# Mutating an antibody Fv against a bacterial dodecin domain-containing protein

The starting design is an antibody Fv, a pair of heavy chain (HC) and light chain (LC) variable domains, that sits along a helix of a bacterial dodecin domain-containing protein.

Target sequence: MVEKTIDLIGSSSTSIEDAVSLAVARAAVTISGIYHVELSDISAVVEDGLVSRWKVKIKATFPVKDRVHE

Starting design: VH: QVQLVQSGAEVKKPGASVKVSCKASGYTFTDYAINWMRQAPGQGLEWMGWIDSGNGDTTYADKFQGRVTFTLDTSISTAYMELSRLRSDDTAVYYCARELDENYALIFQYWGQGTLVTVSS VL: DVVMTQSPLSLPVTLGQPASISCRSSQSAEAALGVKLLHWYLQKPGQSPQLLIYLGSNRASGVPDRFSGSGSGTDFTLKISRVEAEDVGVYYCMQIGPGSATFGQGTKLEIK

Computed backbone of the complex, before any changes:
């Protein structure tokens, strides 16, 4: 089995967990079979001393069945 | 305030094409995807695909591949859906919708008012 | 292809009573980290659809807390704890996936 990993950024004004969920959903609407997700970065945009957005980078891993180069 | 305003109702004959416009306001047009749905009279909703307003990349639902084209005019914050080779079963209300946010997760927060396209022979 | 089945298709409810709408999919709506690839919309009479719940259980902005979503795998539920007159309309679930979004056939909620 060949695997591929991609990086995605999720963004949420509500929470880190929501940002992660949105990033996973974004990956899932383009890629089937994601079986591993790594959270690699968490950051926040701050405005007037308050968090306005959470940003999370995820690395999603999924199987690729590319027969062109076998 | 986010608003999507669609073009008016259309009456078409089978074999013709229709182009529906969706003018956006109240946000940065190029930051969000536009999705297209339709709803046949008395029936449920059907997703047709989406366009990335920033770069013009498109994804079409399999059922419509080859018959539908999404385009943009970013200078007037407008998206277009053109459906060709119309059949009577293409009679429906067509909706544009903006995604909830920049995550592009197929979550449709803001909807246009709908455009009735009637295809009759 | 994903097939979404809602039940009931017609739901008469007395004002102030709870309501429950079921959505079942031919394919699992589970993604990594337990993320649910399922949303709920309400289409009020004569209006465009509006988002109620995203990713299984998250209420969209402005949606009252009497609306809640739950479920896993292929089975999802939308609940209204106390139905109000403004809740009348057709409720749709929608599952997302690679290059796809599939709506259920709708559940028409009416006041008895």
């Amino acid at each position: 089995m060949v695997e591929k990993t991609i990086d995605l950024i999720g963004s949420s004004s509500t929470s880190i967990e929501d940002a992660v969920s949105l990033a996973v959903a974004r990956a899932a609407v383009t890629i089937s079979g994601i079986y591993h997700v790594e959270l690699s970065d968490i950051s926040a945009v701050v405005e007037d001393g308050l968090v306005s957005r959470w940003k999370v980078k995820i690395k999603a891993t999924f199987p690729v069945k590319d027969r062109v180069h076998e | 305030q986010v608003q999507l305003v669609q073009s008016g109702a259309e009456v078409k004959k089978p074999g013709a094409s229709v182009k529906v416009s969706c003018k956006a306001s109240g946000y940065t047009f190029t930051d969000y995807a536009i999705n297209w749905m339709r709803q046949a009279p008395g029936q449920g909703l059907e997703w047709m695909g989406w366009i990335d307003s920033g770069n013009g990349d498109t994804t079409y639902a399999d059922k419509f591949q080859g018959r539908v084209t999404f385009t943009l005019d970013t200078s007037i914050s407008t998206a277009y859906m053109e459906l060709s080779r119309l059949r009577s079963d293409d009679t429906a209300v067509y909706y544009c919708a903006r995604e909830l946010d920049e995550n592009y997760a197929l979550i449709f927060q803001y909807w246009g008012q709908g455009t009735l396209v009637t295809v009759s022979s | 292809d994903v097939v979404m089945t809602q039940s009931p298709l017609s739901l008469p409810v007395t004002l102030g009573q709870p309501a429950s709408i079921s959505c079942r999919s031919s394919q699992s709506a589970e993604a990594a980290l337990g993320v649910k690839l399922l949303h709920w919309y309400l289409q009020k009479p004569g209006q465009s659809p509006q988002l109620l719940i995203y990713l299984g259980s998250n209420r969209a902005s402005g949606v009252p807390d009497r609306f809640s979503g739950s479920g896993s795998g292929t089975d999802f539920t939308l609940k209204i704890s106390r139905v109000e007159a403004e809740d009348v309309g057709v409720y749709y679930c929608m599952q997302i996936g690679p290059g796809s979004a599939t709506f259920g056939q709708g559940t028409k909620l009416e006041i008895k």

Every structure and outcome here comes from computer prediction, with nothing measured at the bench. Residues are numbered sequentially along each chain, not by an antibody scheme.

The LC covers much of the helix. Its Val35, Leu37, Leu55 and Ile96 lie over target Ser21, Leu22, Val24, Ala25, Ala28 and Val29, while LC Tyr54 hydrogen-bonds to target Asp18. From the HC, the CDR-H3 loop sets Ala105 and Leu106 against the same helix, and its Asn103 reaches the backbone of Ser11 on a target strand. Each variant is built on, and compared with, the best design so far: the incumbent.

## HC N103G and LC A31S

What do HC N103G and LC A31S do together? The variant is far less likely to bind, by the model. Glycine removes the HC Asn103 side chain, which sits by target Ser11 and Leu22, and serine adds polarity where LC Ala31 grazes target Val24 and Ala28. Either could matter, but the variant cannot be placed reliably, so its contacts are unknown.

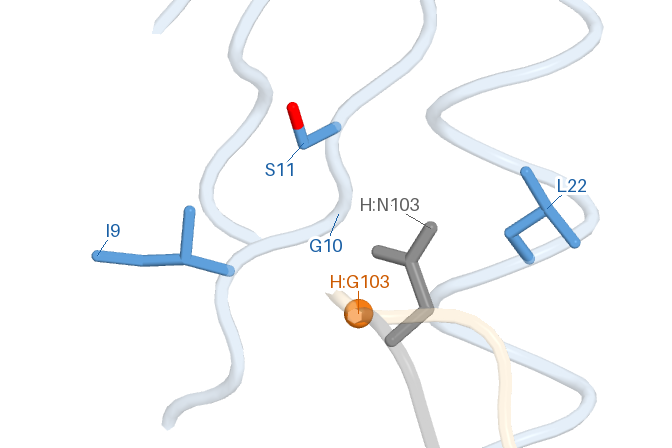
HC N103G overlaid on the earlier pose, with the old side chain in gray, the new residue in orange and target Ile9, Gly10, Ser11 and Leu22 in blue. Throughout, dashed lines are the polar contacts of just the one model drawn; the text counts only contacts that most of the models share.

## LC L37D

How does LC L37D fare in CDR-L1? It is predicted to be strongly deleterious. The leucine rests on target Ala25 and Ala28, whose methyl groups offer nothing to a charge. No dependable pose emerges, but the cost of burying aspartate there is a likely cause.

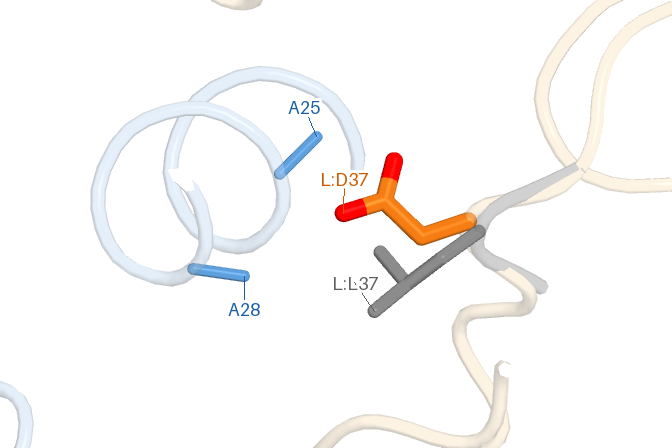
LC L37D beside target Ala25 and Ala28.

## LC L55H

What about LC L55H in CDR-L2? This variant is predicted to bind much more weakly. Leucine fits against target Ser21, Leu22 and Ala25, where a flat, polar ring may be a poor substitute. The model leaves the new arrangement uncertain.

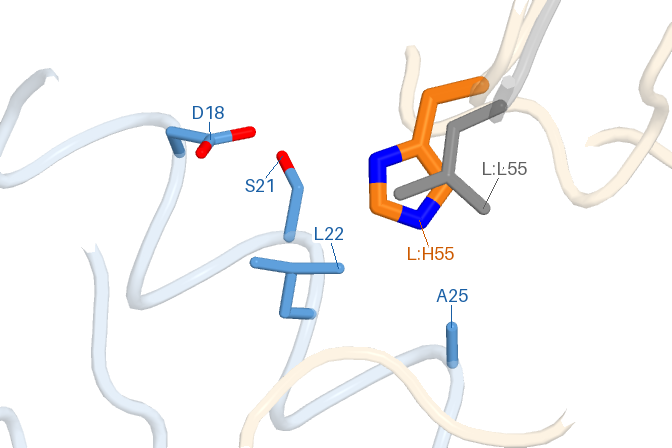
LC L55H overlaid on the earlier pose, with target Asp18, Ser21, Leu22 and Ala25.

## HC N103D and HC L106I

What follows from pairing HC N103D with HC L106I? The result is inferior by the score. Aspartate keeps the hydrogen bond to the target Ser11 backbone, and isoleucine still meets target Val29. HC Asp101 and Glu102 gain salt bridges to target Arg53 and Lys55, while LC Leu55 loses target Ala25. These mixed changes do not clearly explain the decline.

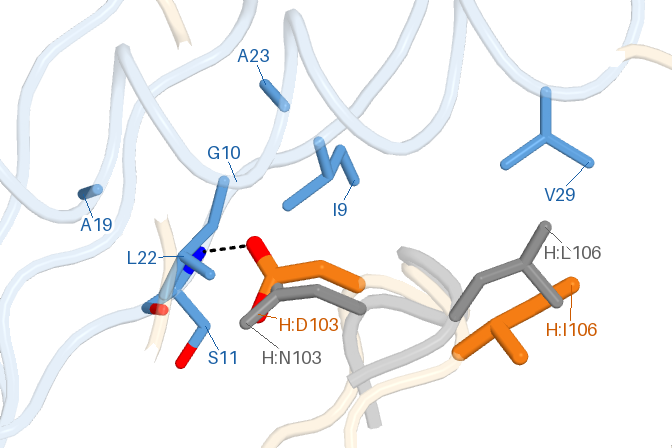
HC N103D and HC L106I, with target residues including Ser11, Leu22 and Val29.

## HC D101I and LC A31L

Do the more hydrophobic HC D101I and LC A31L make a difference? The pair is predicted to be deleterious. Isoleucine settles on target Leu22, which the aspartate only brushes, and LC residue 31 stays peripheral. HC Asn103, however, loses target Ser11 and Leu22, and LC Ile96 loses target Val29. The added packing may come at the expense of more useful contacts.

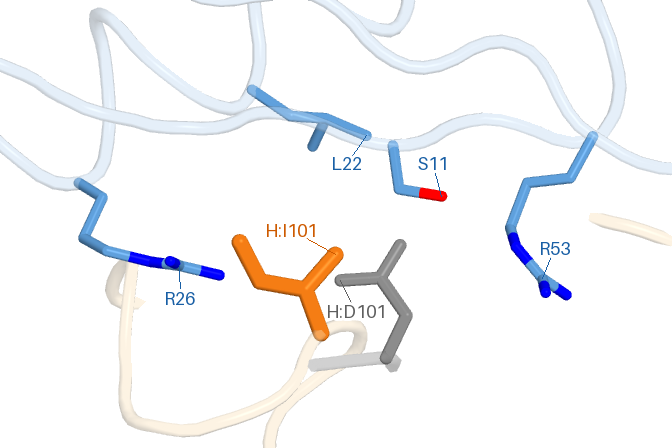
HC D101I among target Ser11, Leu22, Arg26 and Arg53.

## LC L33D

What is the effect of LC L33D? By the model, the variant is much less likely to bind. Leucine lies against Val37 on a target strand, and the shorter, charged aspartate hardly reaches it. LC Ile96 also leaves target Val29. New contacts from LC Ala32 and Pro98 apparently cannot make up for the lost hydrophobic packing.

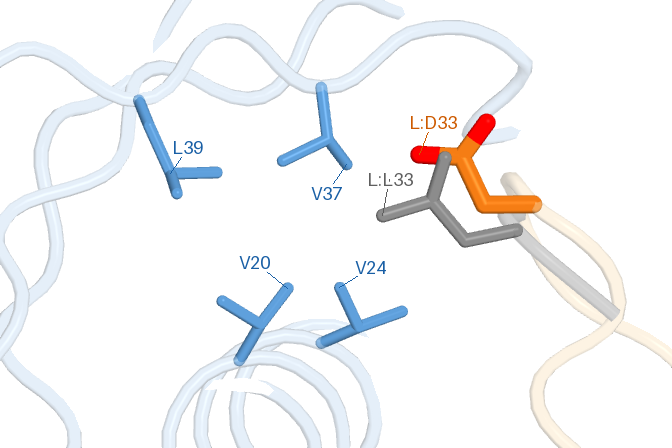
LC L33D with target Val20, Val24, Val37 and Leu39.

## LC P98V

How does CDR-L3 respond to LC P98V? The mutation is predicted to be neutral and is not kept. Proline contacts target Ser32, just past the helix, and valine extends that to target Thr30 and Ile31. Touching more residues need not improve a design.

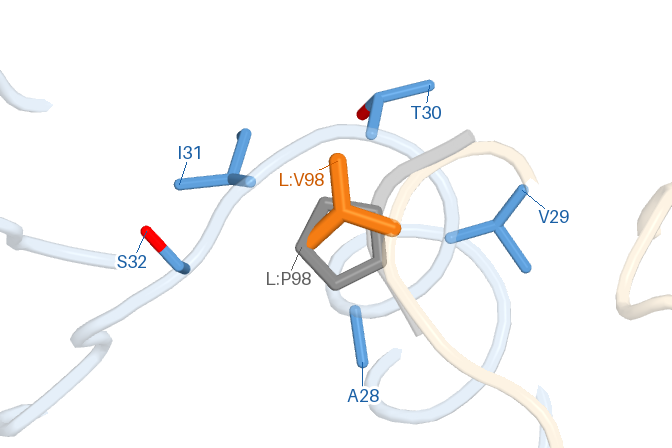
LC P98V alongside target Ala28 through Ser32.

## HC A105V and LC G97R

Where do HC A105V and LC G97R lead? The variant is predicted to bind more weakly. HC residue 105 shifts from target Ala25 to Arg26, and HC Asn103 loses target Ser11 and Leu22. The LC arginine, like the glycine, only skims target Ala28 and Val29. Valine may be displacing CDR-H3, though the two mutations cannot be separated here.

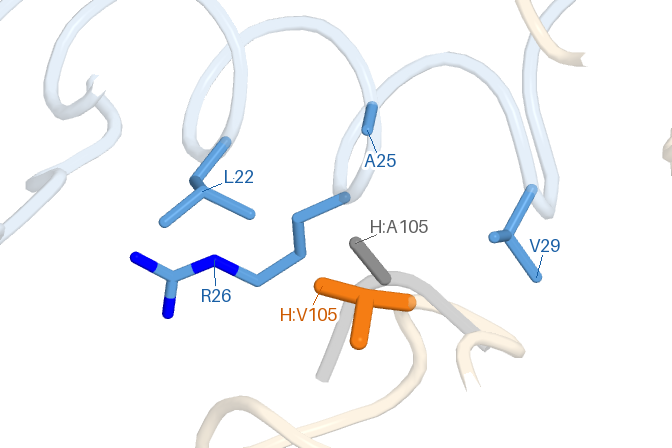
HC A105V facing target Leu22, Ala25, Arg26 and Val29.

## HC A105L

And HC A105L by itself? It is far inferior by the score. Leucine trades target Ala25 for Leu22 and Arg26. Meanwhile HC Leu106 comes off target Val29, and LC Leu37 off target Ala25 and Ala28. Alanine's small size probably lets both chains sit close to the helix.

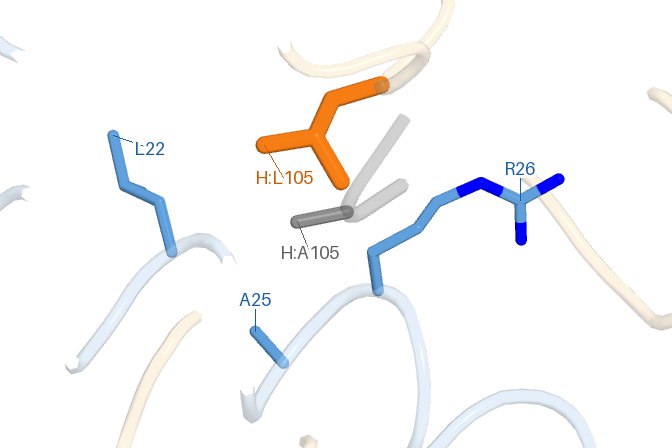
HC A105L with target Leu22, Ala25 and Arg26.

## HC S53P and HC N103D

What happens when HC S53P accompanies HC N103D? The variant is about as likely to bind, by the model, so the starting design remains the incumbent. HC residue 53, in CDR-H2, makes no consistent target contact in either form. HC Asp103 keeps the bond to target Ser11 and pairs with target Arg26, and HC Asp101 pairs with target Arg53. LC Leu33 loses target Val37, perhaps offsetting those salt bridges.

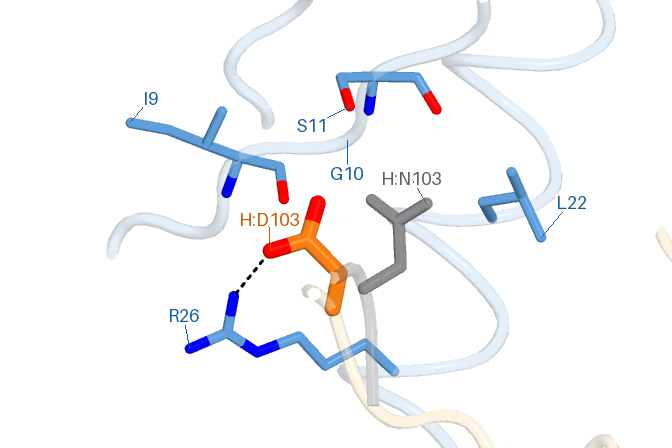
HC N103D near target Ser11, Leu22 and Arg26.

## HC Y104Q

What does HC Y104Q bring to CDR-H3? It is predicted to be beneficial, and the variant becomes the incumbent. Neither tyrosine nor glutamine does more than graze target Arg26 and Val29. The change appears at HC Glu102, which now rests against target Ser11, hydrogen-bonds to it and forms a salt bridge with target Arg53. Removing the bulky ring may let the loop settle toward the target's strands.

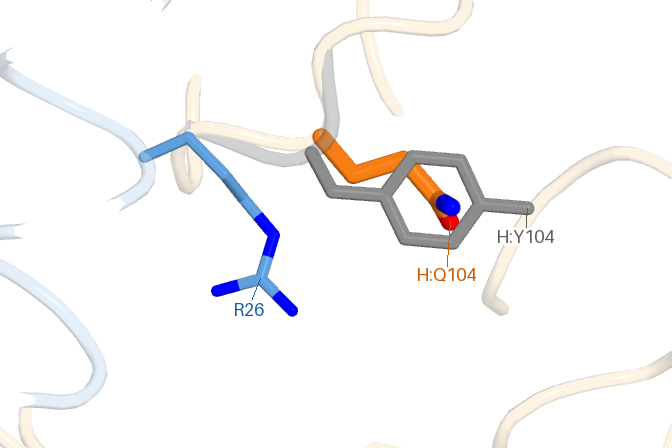
HC Y104Q beside target Arg26.

## LC L37W

How does LC L37W compare with the new incumbent? It is predicted to bind far more weakly, and the model finds no convincing placement. Tryptophan is probably too large for the space that leucine fills over target Ala25 and Ala28. Taken with L37D, this suggests that both size and hydrophobicity count here.

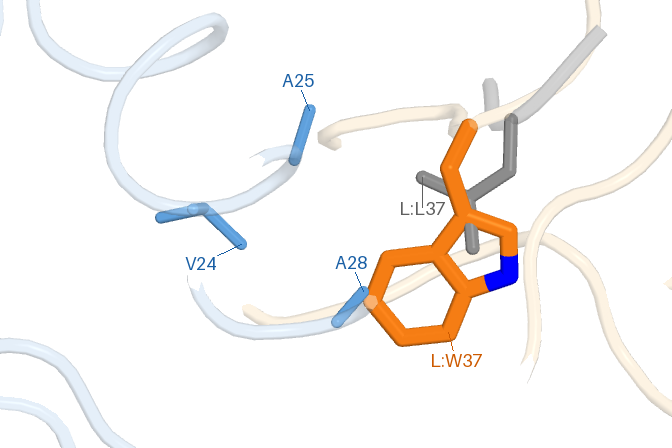
LC L37W with target Val24, Ala25 and Ala28.

## HC N103D and LC G97Q

What comes of combining HC N103D and LC G97Q? Together they are predicted to be strongly deleterious. Aspartate retains target Ser11 and Leu22, and glutamine stays at the fringe of target Ala28 and Val29. But HC Glu102 loses its hold on target Ser11 and Arg53. A third consecutive acidic residue may unsettle CDR-H3.

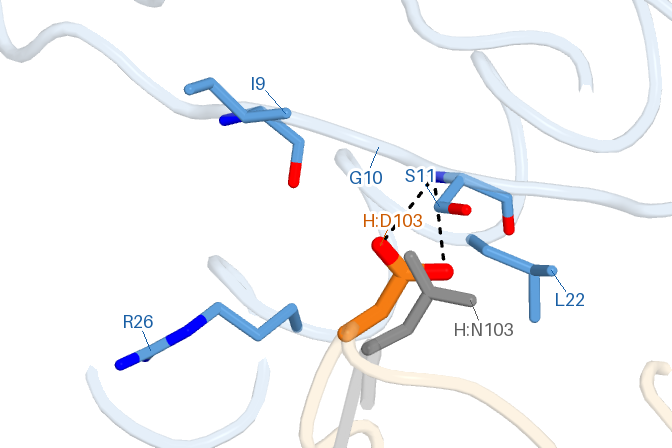
HC N103D with target Ile9, Gly10, Ser11, Leu22 and Arg26.

## LC G97Q

What does LC G97Q do alone? It is about level with the incumbent by the score and is left out. Glutamine, like glycine, scarcely meets target Ala28 and Val29, though LC Ala32 picks up target Ile34. The previous drop therefore points to HC N103D, alone or in combination with this mutation.

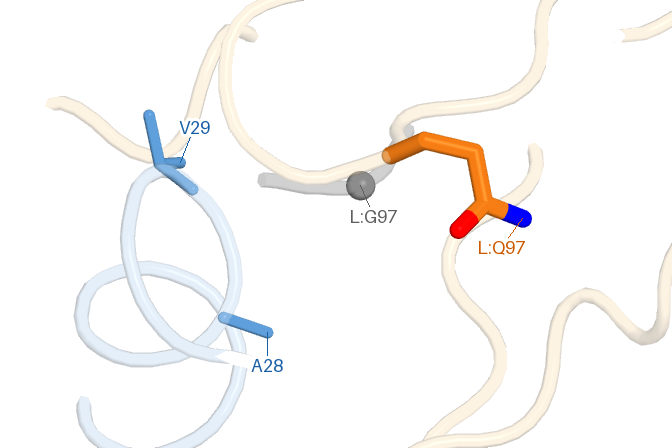
LC G97Q next to target Ala28 and Val29.

## LC Y54R and LC G97M

How do LC Y54R and LC G97M fare together? The variant is predicted to bind more tightly and takes over as the incumbent. The framework tyrosine hydrogen-bonds to target Asp18 and leans on it and Leu22, whereas arginine forms a salt bridge with Asp18. Methionine remains marginal to target Ala28 and Val29. Elsewhere, LC Ala32 gains target Ile34 and LC Leu55 loses target Ala25. The charge pair is a plausible explanation, but neither mutation is tested alone.

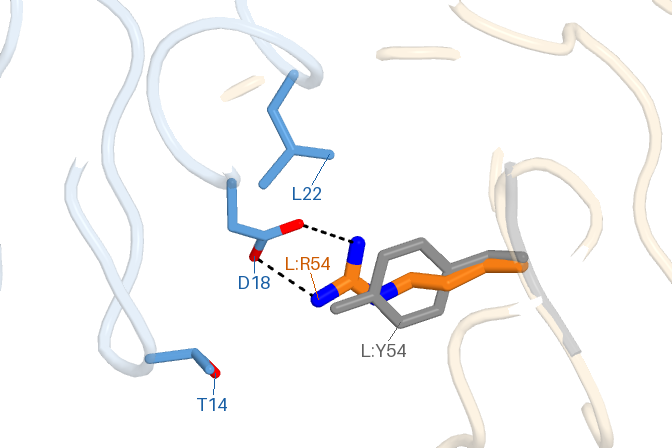
LC Y54R with target Thr14, Asp18 and Leu22.

## LC A31M and LC P98F

What of the larger side chains in LC A31M and LC P98F? The variant is less likely to bind, by the model. Methionine makes fuller contact with target Ala28 than alanine does, but phenylalanine gives up proline's contacts with target Thr30 and Ser32 and only brushes Val29. Since valine is tolerated at LC position 98, the ring may be too bulky, although methionine could also contribute.

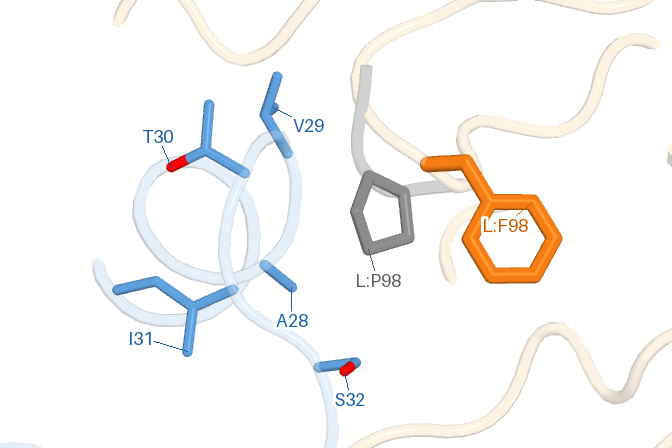
LC P98F alongside target Ala28 through Ser32.

## What this target wants from a binder

The best design carries HC Y104Q, LC Y54R and LC G97M. It is far superior to the start by the score, and its interface is modelled with confidence.

Final design: VH: QVQLVQSGAEVKKPGASVKVSCKASGYTFTDYAINWMRQAPGQGLEWMGWIDSGNGDTTYADKFQGRVTFTLDTSISTAYMELSRLRSDDTAVYYCARELDENQALIFQYWGQGTLVTVSS VL: DVVMTQSPLSLPVTLGQPASISCRSSQSAEAALGVKLLHWYLQKPGQSPQLLIRLGSNRASGVPDRFSGSGSGTDFTLKISRVEAEDVGVYYCMQIMPGSATFGQGTKLEIK

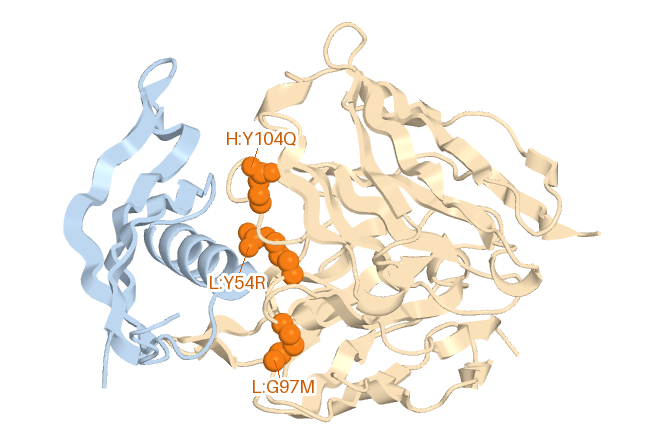
The whole final complex, with the target in pale blue, the binder in pale orange and side chains that differ from the start as orange spheres.

The predictions favor a close hydrophobic fit along the target helix. That means leucine at LC 37 over target Ala25 and Ala28, leucine at LC 55 over target Ser21 and Leu22, and a small alanine at HC 105. LC Leu33 extends the patch to target Val37. HC Leu106 and LC Ile96 cover target Val29, whose backbone hydrogen-bonds to that of LC Gly99, and a compact proline or valine suits LC 98.

Around this core, they favor polar anchors: HC Asn103 at the target Ser11 backbone, HC Glu102 at target Ser11 and Arg53, and LC Arg54, tested only with LC Met97, at target Asp18. Glutamine is preferred to tyrosine at HC 104, apparently for its effect on the surrounding loop.

They argue against charged or polar replacements for those LC leucines, and against extra bulk at LC 37 or HC 105. Changes at HC 103 also call for caution, since no variant carrying one improves on its incumbent.